# A nanobody against a helix that is both oily and acidic

How does a binder hold a surface where hydrophobic side chains sit beside charged ones? The first favor burial, while the second give up their water only at a cost, unless polar partners replace it. The N-terminal helix of this target, a bacterial polymerase nucleotidyl transferase domain-containing protein, posed that problem, with leucine and valine lying next to a run of glutamates.

The target sequence: MAARAYLVVVEEYLEELERNNIPVQEAIIFGSYAKGSPKEESDIDIAIISGAFTGDRFEDRRRIVPLRRKIDSRLEPIPFRPEDFYKGGNLADEIKRTGKVIKGDLRT

The starting nanobody: QLQLVESGGGLVQAGGSLRLSCTASGSTFAMGWFRQGPGKEREFVAYIGRSYGTTYYADSVKGRFTISRDNAKNTLYLQMNSLKSEDTAVYYCAAYLRGPGGEPVWGKGTRVTVSS

Backbone model:
Amino acid sequence: MAARAYLVVVEEYLEELERNNIPVQEAIIFGSYAKGSPKEESDIDIAIISGAFTGDRFEDRRRIVPLRRKIDSRLEPIPFRPEDFYKGGNLADEIKRTGKVIKGDLRT
Amino acid sequence: QLQLVESGGGLVQAGGSLRLSCTASGSTFAMGWFRQGPGKEREFVAYIGRSYGTTYYADSVKGRFTISRDNAKNTLYLQMNSLKSEDTAVYYCAAYLRGPGGEPVWGKGTRVTVSS
């Protein structure tokens, strides 16, 4: 699989988050792109772990989803506070097991 | 207009090492190495991001190859250790530009031949 446009898109998005005062502690691609089976219209699912999030999913998404507009509309960011991601749960555990780490130490 | 020039290829015995370089004529974003073996399609080898230094490797080279970059010199490197005959290929430098979906800029390639 070519390590191509979607990785570049994700890195640009993380830069945009940081420019908007959302420091990214960890970032992990999951879903079809992490599994290597994306289709042309597949969303680029990316978990964003940041202490800047409130833990209210609606409020946190309102800060980050619009920022994809300048980058790529396929981006589907899922915000997590570090403590919520660390505590686990079905989605967080799957992301840790199958995800592709872009930033952070999970891959070690 | 961006140009990429690879160097460092050559003939090496199996188990040996080589270091490839790729010098870009200007600023780049993410970069990578690809290779094309005889009669094969071009395949991904390694990727390095610009801002976070994030790297990814093809499974066939993981643990043996190391990608790195020196942004001050606009230069990308590939350290290849424990070389195998199946690593024989033309190695291409790729530079990605910002923005969705674009084709990378490719170098002309440098040949690596691994003898038994």

All the structures and binding effects here were computed, and none was measured. Each round altered the best design so far, and changes always refer to the nanobody.

## Round 1: Y47L

Y47, just ahead of the second binding loop (CDR2), rested against target L7. With leucine there, the design was predicted to bind far more weakly. No reliable complex emerged, perhaps because leucine, although hydrophobic, lacks the ring's reach and flat face.

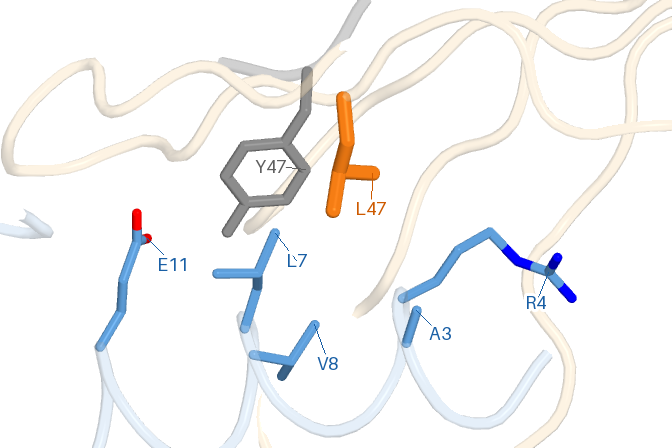
Y47L near target L7, V8 and E11, with the old side chain gray, the new one orange and target residues blue. Throughout, dashed lines are the polar contacts of just the one model drawn; the discussion ignores those that don't recur across predictions.

## Round 2: S51N+P100V

S51 in CDR2 hydrogen-bonded to target E15 and, through its backbone, to E11, while P100 in the third loop (CDR3) grazed target I71. The pair brought a large predicted loss. The model could not place the variant with confidence, and either change might have been responsible.

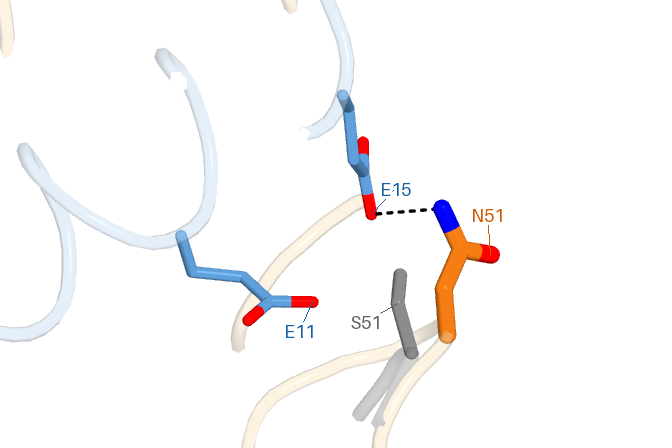
S51N beside target E11 and E15.

## Round 3: P100G+P104G

Two CDR3 prolines became glycines: P100, which brushed target I71, and P104, which had no lasting contact. This variant came out ahead in the prediction and became the best design so far.

The glycines themselves touched little, with G104 just reaching target M1, but the nanobody's A94 and Y96 now packed against that methionine. A more flexible loop may have let them settle there, though neither change was tested alone.

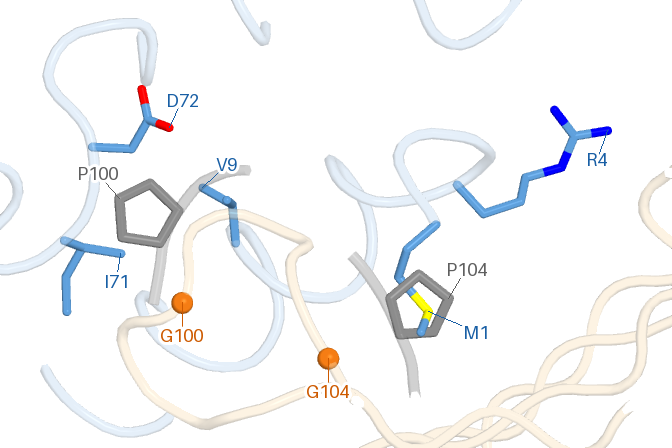
P100G+P104G with target M1, R4, V9, I71 and D72.

## Round 4: R98P+G100P

In CDR3, R98 formed a salt bridge with target E15, and G100 had no steady partner. Prolines at both positions scored far below the best design so far, leaving no dependable pose. Since the starting design had accommodated P100, suspicion fell mainly on R98P, which removed a positive charge and constrained the backbone.

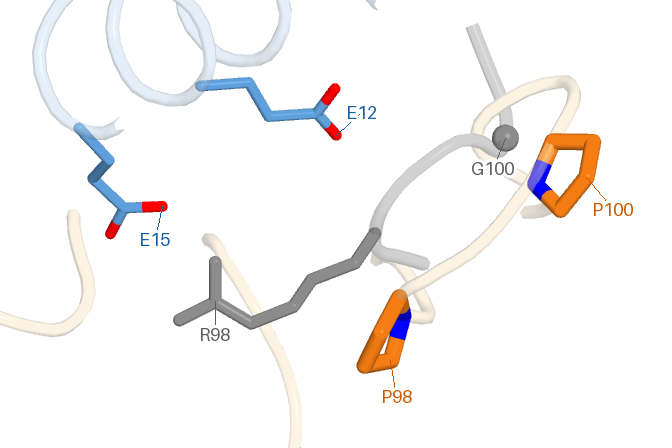
R98P+G100P laid onto the earlier pose, near target E12 and E15.

## Round 5: F29Y+Y47A

F29 in the first loop (CDR1) lay across target V8, E11 and E12, while Y47 covered target L7 and V8. Changing both made the nanobody much less likely to bind, by the model.

It adopted a different pose, with Y29 against target I71 and D72 and A47 against target A5. Removing one ring and adding a hydroxyl to the other may have spoiled the original fit along the helix.

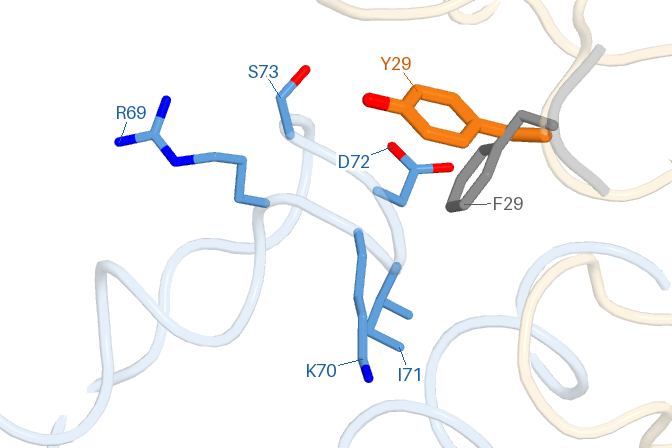
F29Y near target I71 and D72, with the old binder laid onto the new pose.

## Round 6: R50F+A95P

R50 in CDR2 hydrogen-bonded through its backbone to target E11, and A95 at the base of CDR3 lightly touched target M1. The variant fell far behind in the prediction, and its placement was uncertain. Losing a positive charge near the glutamates could have hurt, as could forcing proline into the loop's base.

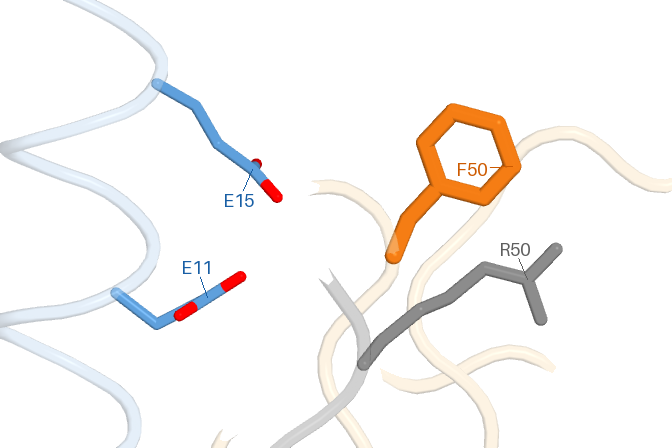
R50F beside target E11 and E15.

## Round 7: G99V

The backbone of G99 in CDR3 made a hydrogen bond to target E12. Valine here caused a large predicted loss, with no convincing complex. Its branched side chain probably hindered the close approach or backbone shape that glycine allowed.

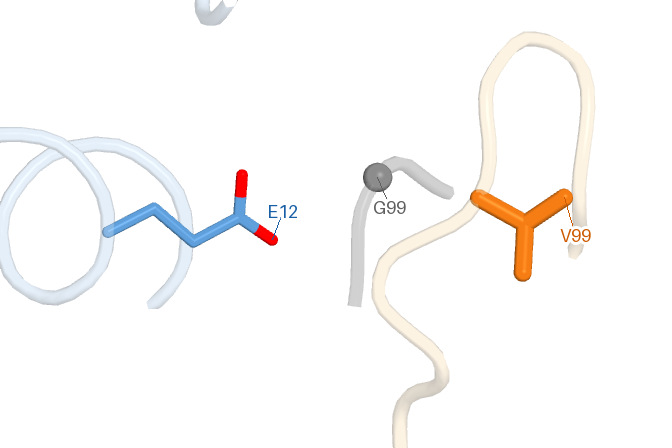
G99V laid onto the earlier pose, beside target E12.

## Round 8: Y56Q

Y56, just past CDR2, leaned on target R4, L7 and K100 and hydrogen-bonded to that lysine. The glutamine variant was predicted to bind more tightly, and the change was carried forward.

Q56 still packed against target R4 and L7, but now hydrogen-bonded to R4 and Y6. A slender, flexible amide apparently suited this partly polar spot better than a ring.

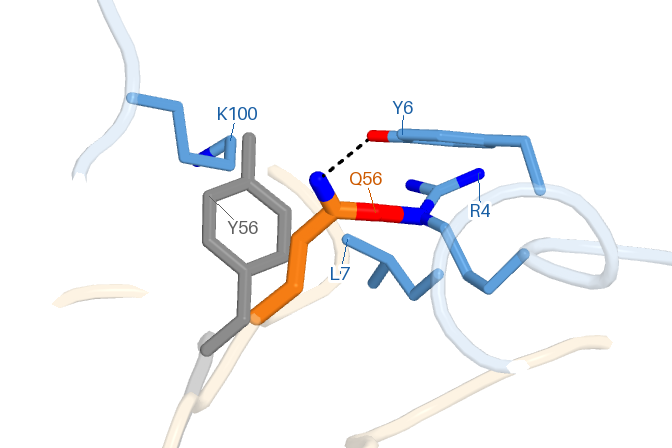
Y56Q among target R4, Y6, L7 and K100.

## Round 9: Y52L+G102M

Y52 in CDR2 lay against target E11, L14 and K103, while G102 in CDR3 skimmed target M1, A2 and A5. Together the changes scored far below the best design so far. No trustworthy pose remained; leucine may have covered too little surface, or methionine may have crowded the target's N-terminus.

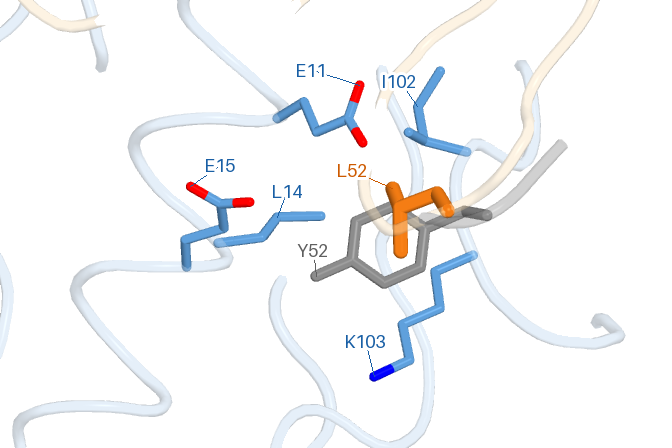
Y52L near target E11, L14 and K103.

## Round 10: T54V+G104S

T54 in CDR2 packed against target I102 and hydrogen-bonded to its backbone, while G104 grazed target M1. This pair came out behind in the prediction.

V54, lacking threonine's hydroxyl, lost the bond and only brushed target V101 and I102. S104 made no steady contact, and the nanobody's F34 and Y96 came away from target M1. Either loosened patch could have explained the result.

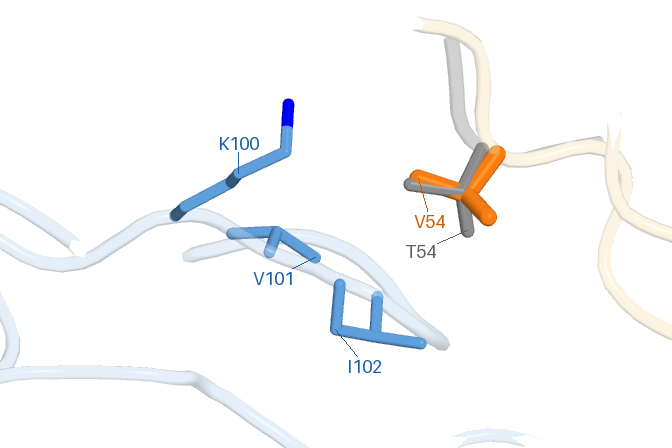
T54V beside target K100, V101 and I102.

## Round 11: Y96N+G100Y

Y96 in CDR3 touched target M1 and V8 and hydrogen-bonded to the backbone of target A3; G100 had no regular contact. By the model, the variant was far less likely to bind, and it found no clear pose. Asparagine was probably too short to do the ring's work, but its effect could not be separated from that of G100Y.

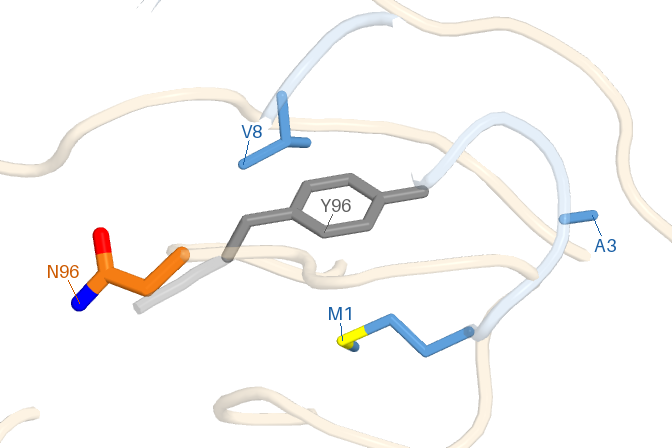
Y96N laid onto the earlier pose, near target M1, A3 and V8.

## Round 12: G100L

Here G100, with no steady hold on the target, was changed alone. Leucine produced a large predicted loss and left the complex poorly defined. With no direct contact to lose, the cost may have come from the loop's shape or from crowding.

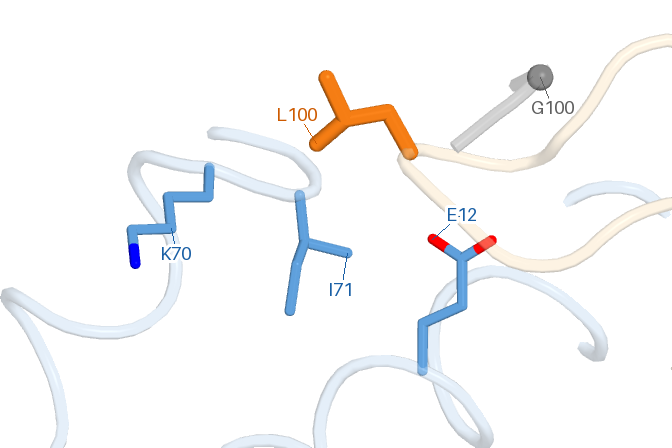
G100L laid onto the earlier pose, near target E12, K70 and I71.

## Round 13: S51F+Y96R

S51 hydrogen-bonded to target E11 and E15, and Y96 engaged target M1, A3 and V8. Their replacement was predicted to weaken binding greatly, and no credible pose resulted. Phenylalanine offered no hydroxyl to the glutamates, while arginine brought charge to a largely hydrophobic patch, so both were plausible causes.

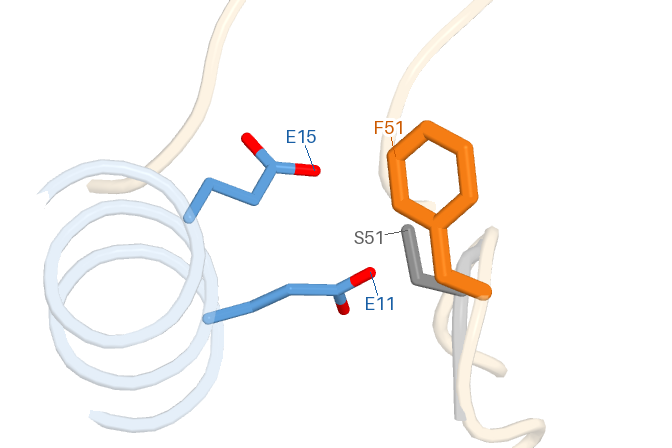
S51F laid onto the earlier pose, beside target E11 and E15.

## Round 14: G100Y

G100, still without a stable partner, now became tyrosine with nothing else altered. The design scored far below the best so far.

Y100 made no steady contact either, so the contacts did not explain the result. Taken with leucine, it suggested that the loop tolerated bulk poorly here. It also meant that round 11 could not be blamed on Y96N alone.

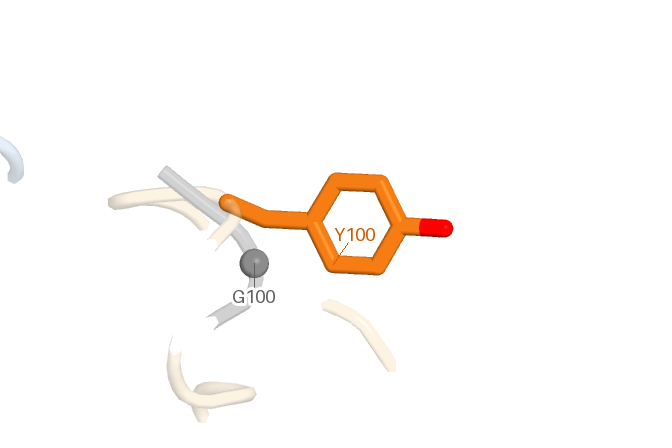
G100Y, with no target residue close enough to be drawn.

## Round 15: R50K+T54Y

In CDR2, the backbone of R50 bonded to target E11, while T54 touched target I102 and hydrogen-bonded to its backbone. The result was a predicted gain, and both changes were kept.

K50 preserved the charge and the backbone bond. Y54 gave up threonine's hydrogen bond but spread over target L7, V101 and I102. Elsewhere, the nanobody's F29 gained contact with target E15, and its Y47 with target R4. The ring may have repaid the lost bond with packing that the smaller valine could not supply, although lysine's share remained unknown.

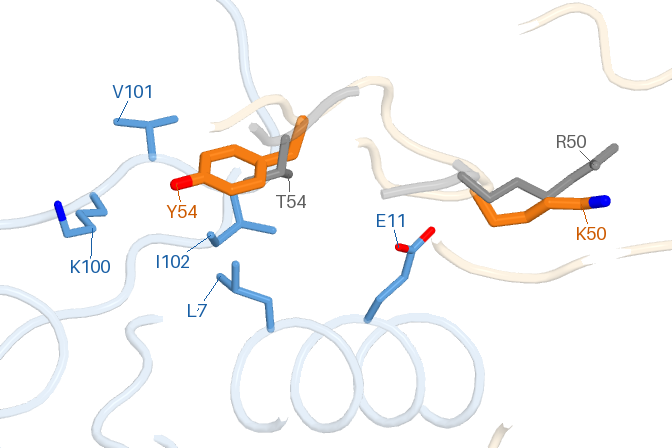
R50K+T54Y with target L7, E11, V101 and I102.

## Round 16: G49H

G49 in CDR2 made only glancing contact with target E11. With histidine, the nanobody was predicted to bind much more weakly and could not be placed reliably. There was probably little room for a ring where the neighboring backbone approached that glutamate.

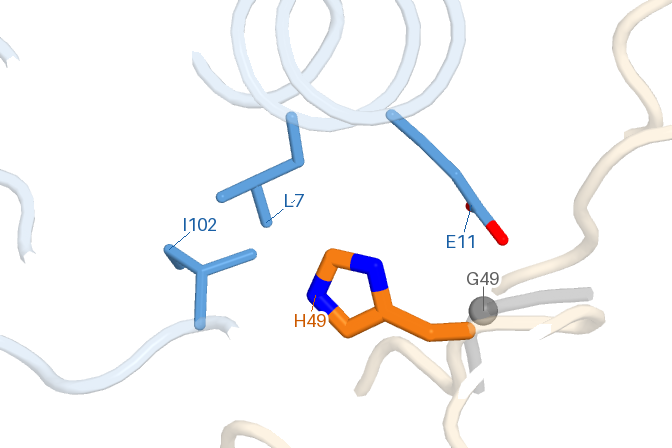
G49H near target L7, E11 and I102.

## Round 17: Y52V+A94Q

Y52 rested on target E11, L14 and K103, and A94, at the start of CDR3, on target M1. This variant came out far behind in the prediction.

V52 reached only target E11, through packing and a backbone hydrogen bond. Q94 had no steady contact, and the nanobody's F34, Y96 and W106 all lost target M1. Valine seemed too small for one site and glutamine too large or polar for the other.

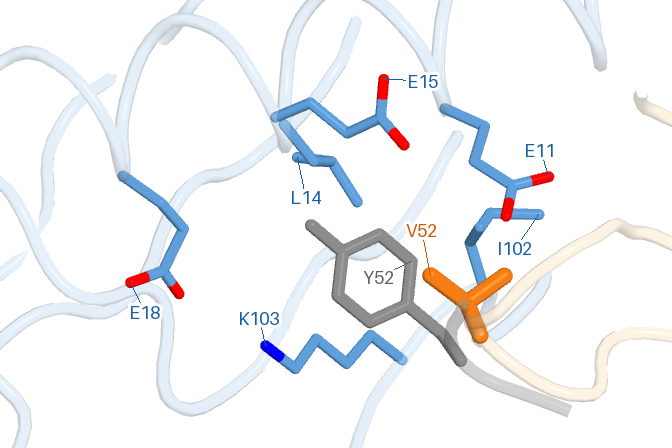
Y52V near target E11, L14 and K103.

## The best design

The design from round 15 was the best overall. It carried R50K+T54Y+Y56Q+P100G+P104G and was predicted to bind far more tightly than the start, with a confidently modelled interface.

Its sequence: QLQLVESGGGLVQAGGSLRLSCTASGSTFAMGWFRQGPGKEREFVAYIGKSYGYTQYADSVKGRFTISRDNAKNTLYLQMNSLKSEDTAVYYCAAYLRGGGGEGVWGKGTRVTVSS

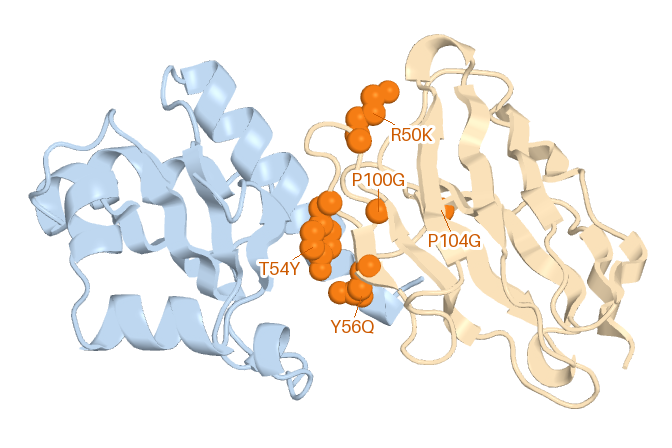
The final complex, with the target pale blue, the nanobody pale orange and side chains that differ from the start as orange spheres.

## What this target wanted from a binder

The predictions favored aromatic cover along the helix: F29 over target V8 and the nearby glutamates, Y47 on target R4 and L7, and Y52 and Y54 bridging from the helix to the target's strand at V101 to K103. The nanobody's F34, Y96, W106 and small A94 gathered around target M1.

Charged residues were met with polar partners. The backbones of K50 and S51 bonded to target E11, and that of G99 to target E12. Positively charged R98 paired with target E15, and the amide of Q56 with target R4.

Finally, the predictions favored glycine at nanobody positions 100 and 104, introduced together. They argued against bulk at 49, 99 or 100, against replacing the ring at 47 and, less certainly because the changes were paired, against losing the rings at 52 and 96 or the charge at 98. Even a position with no steady target contact could carry a large predicted cost when filled.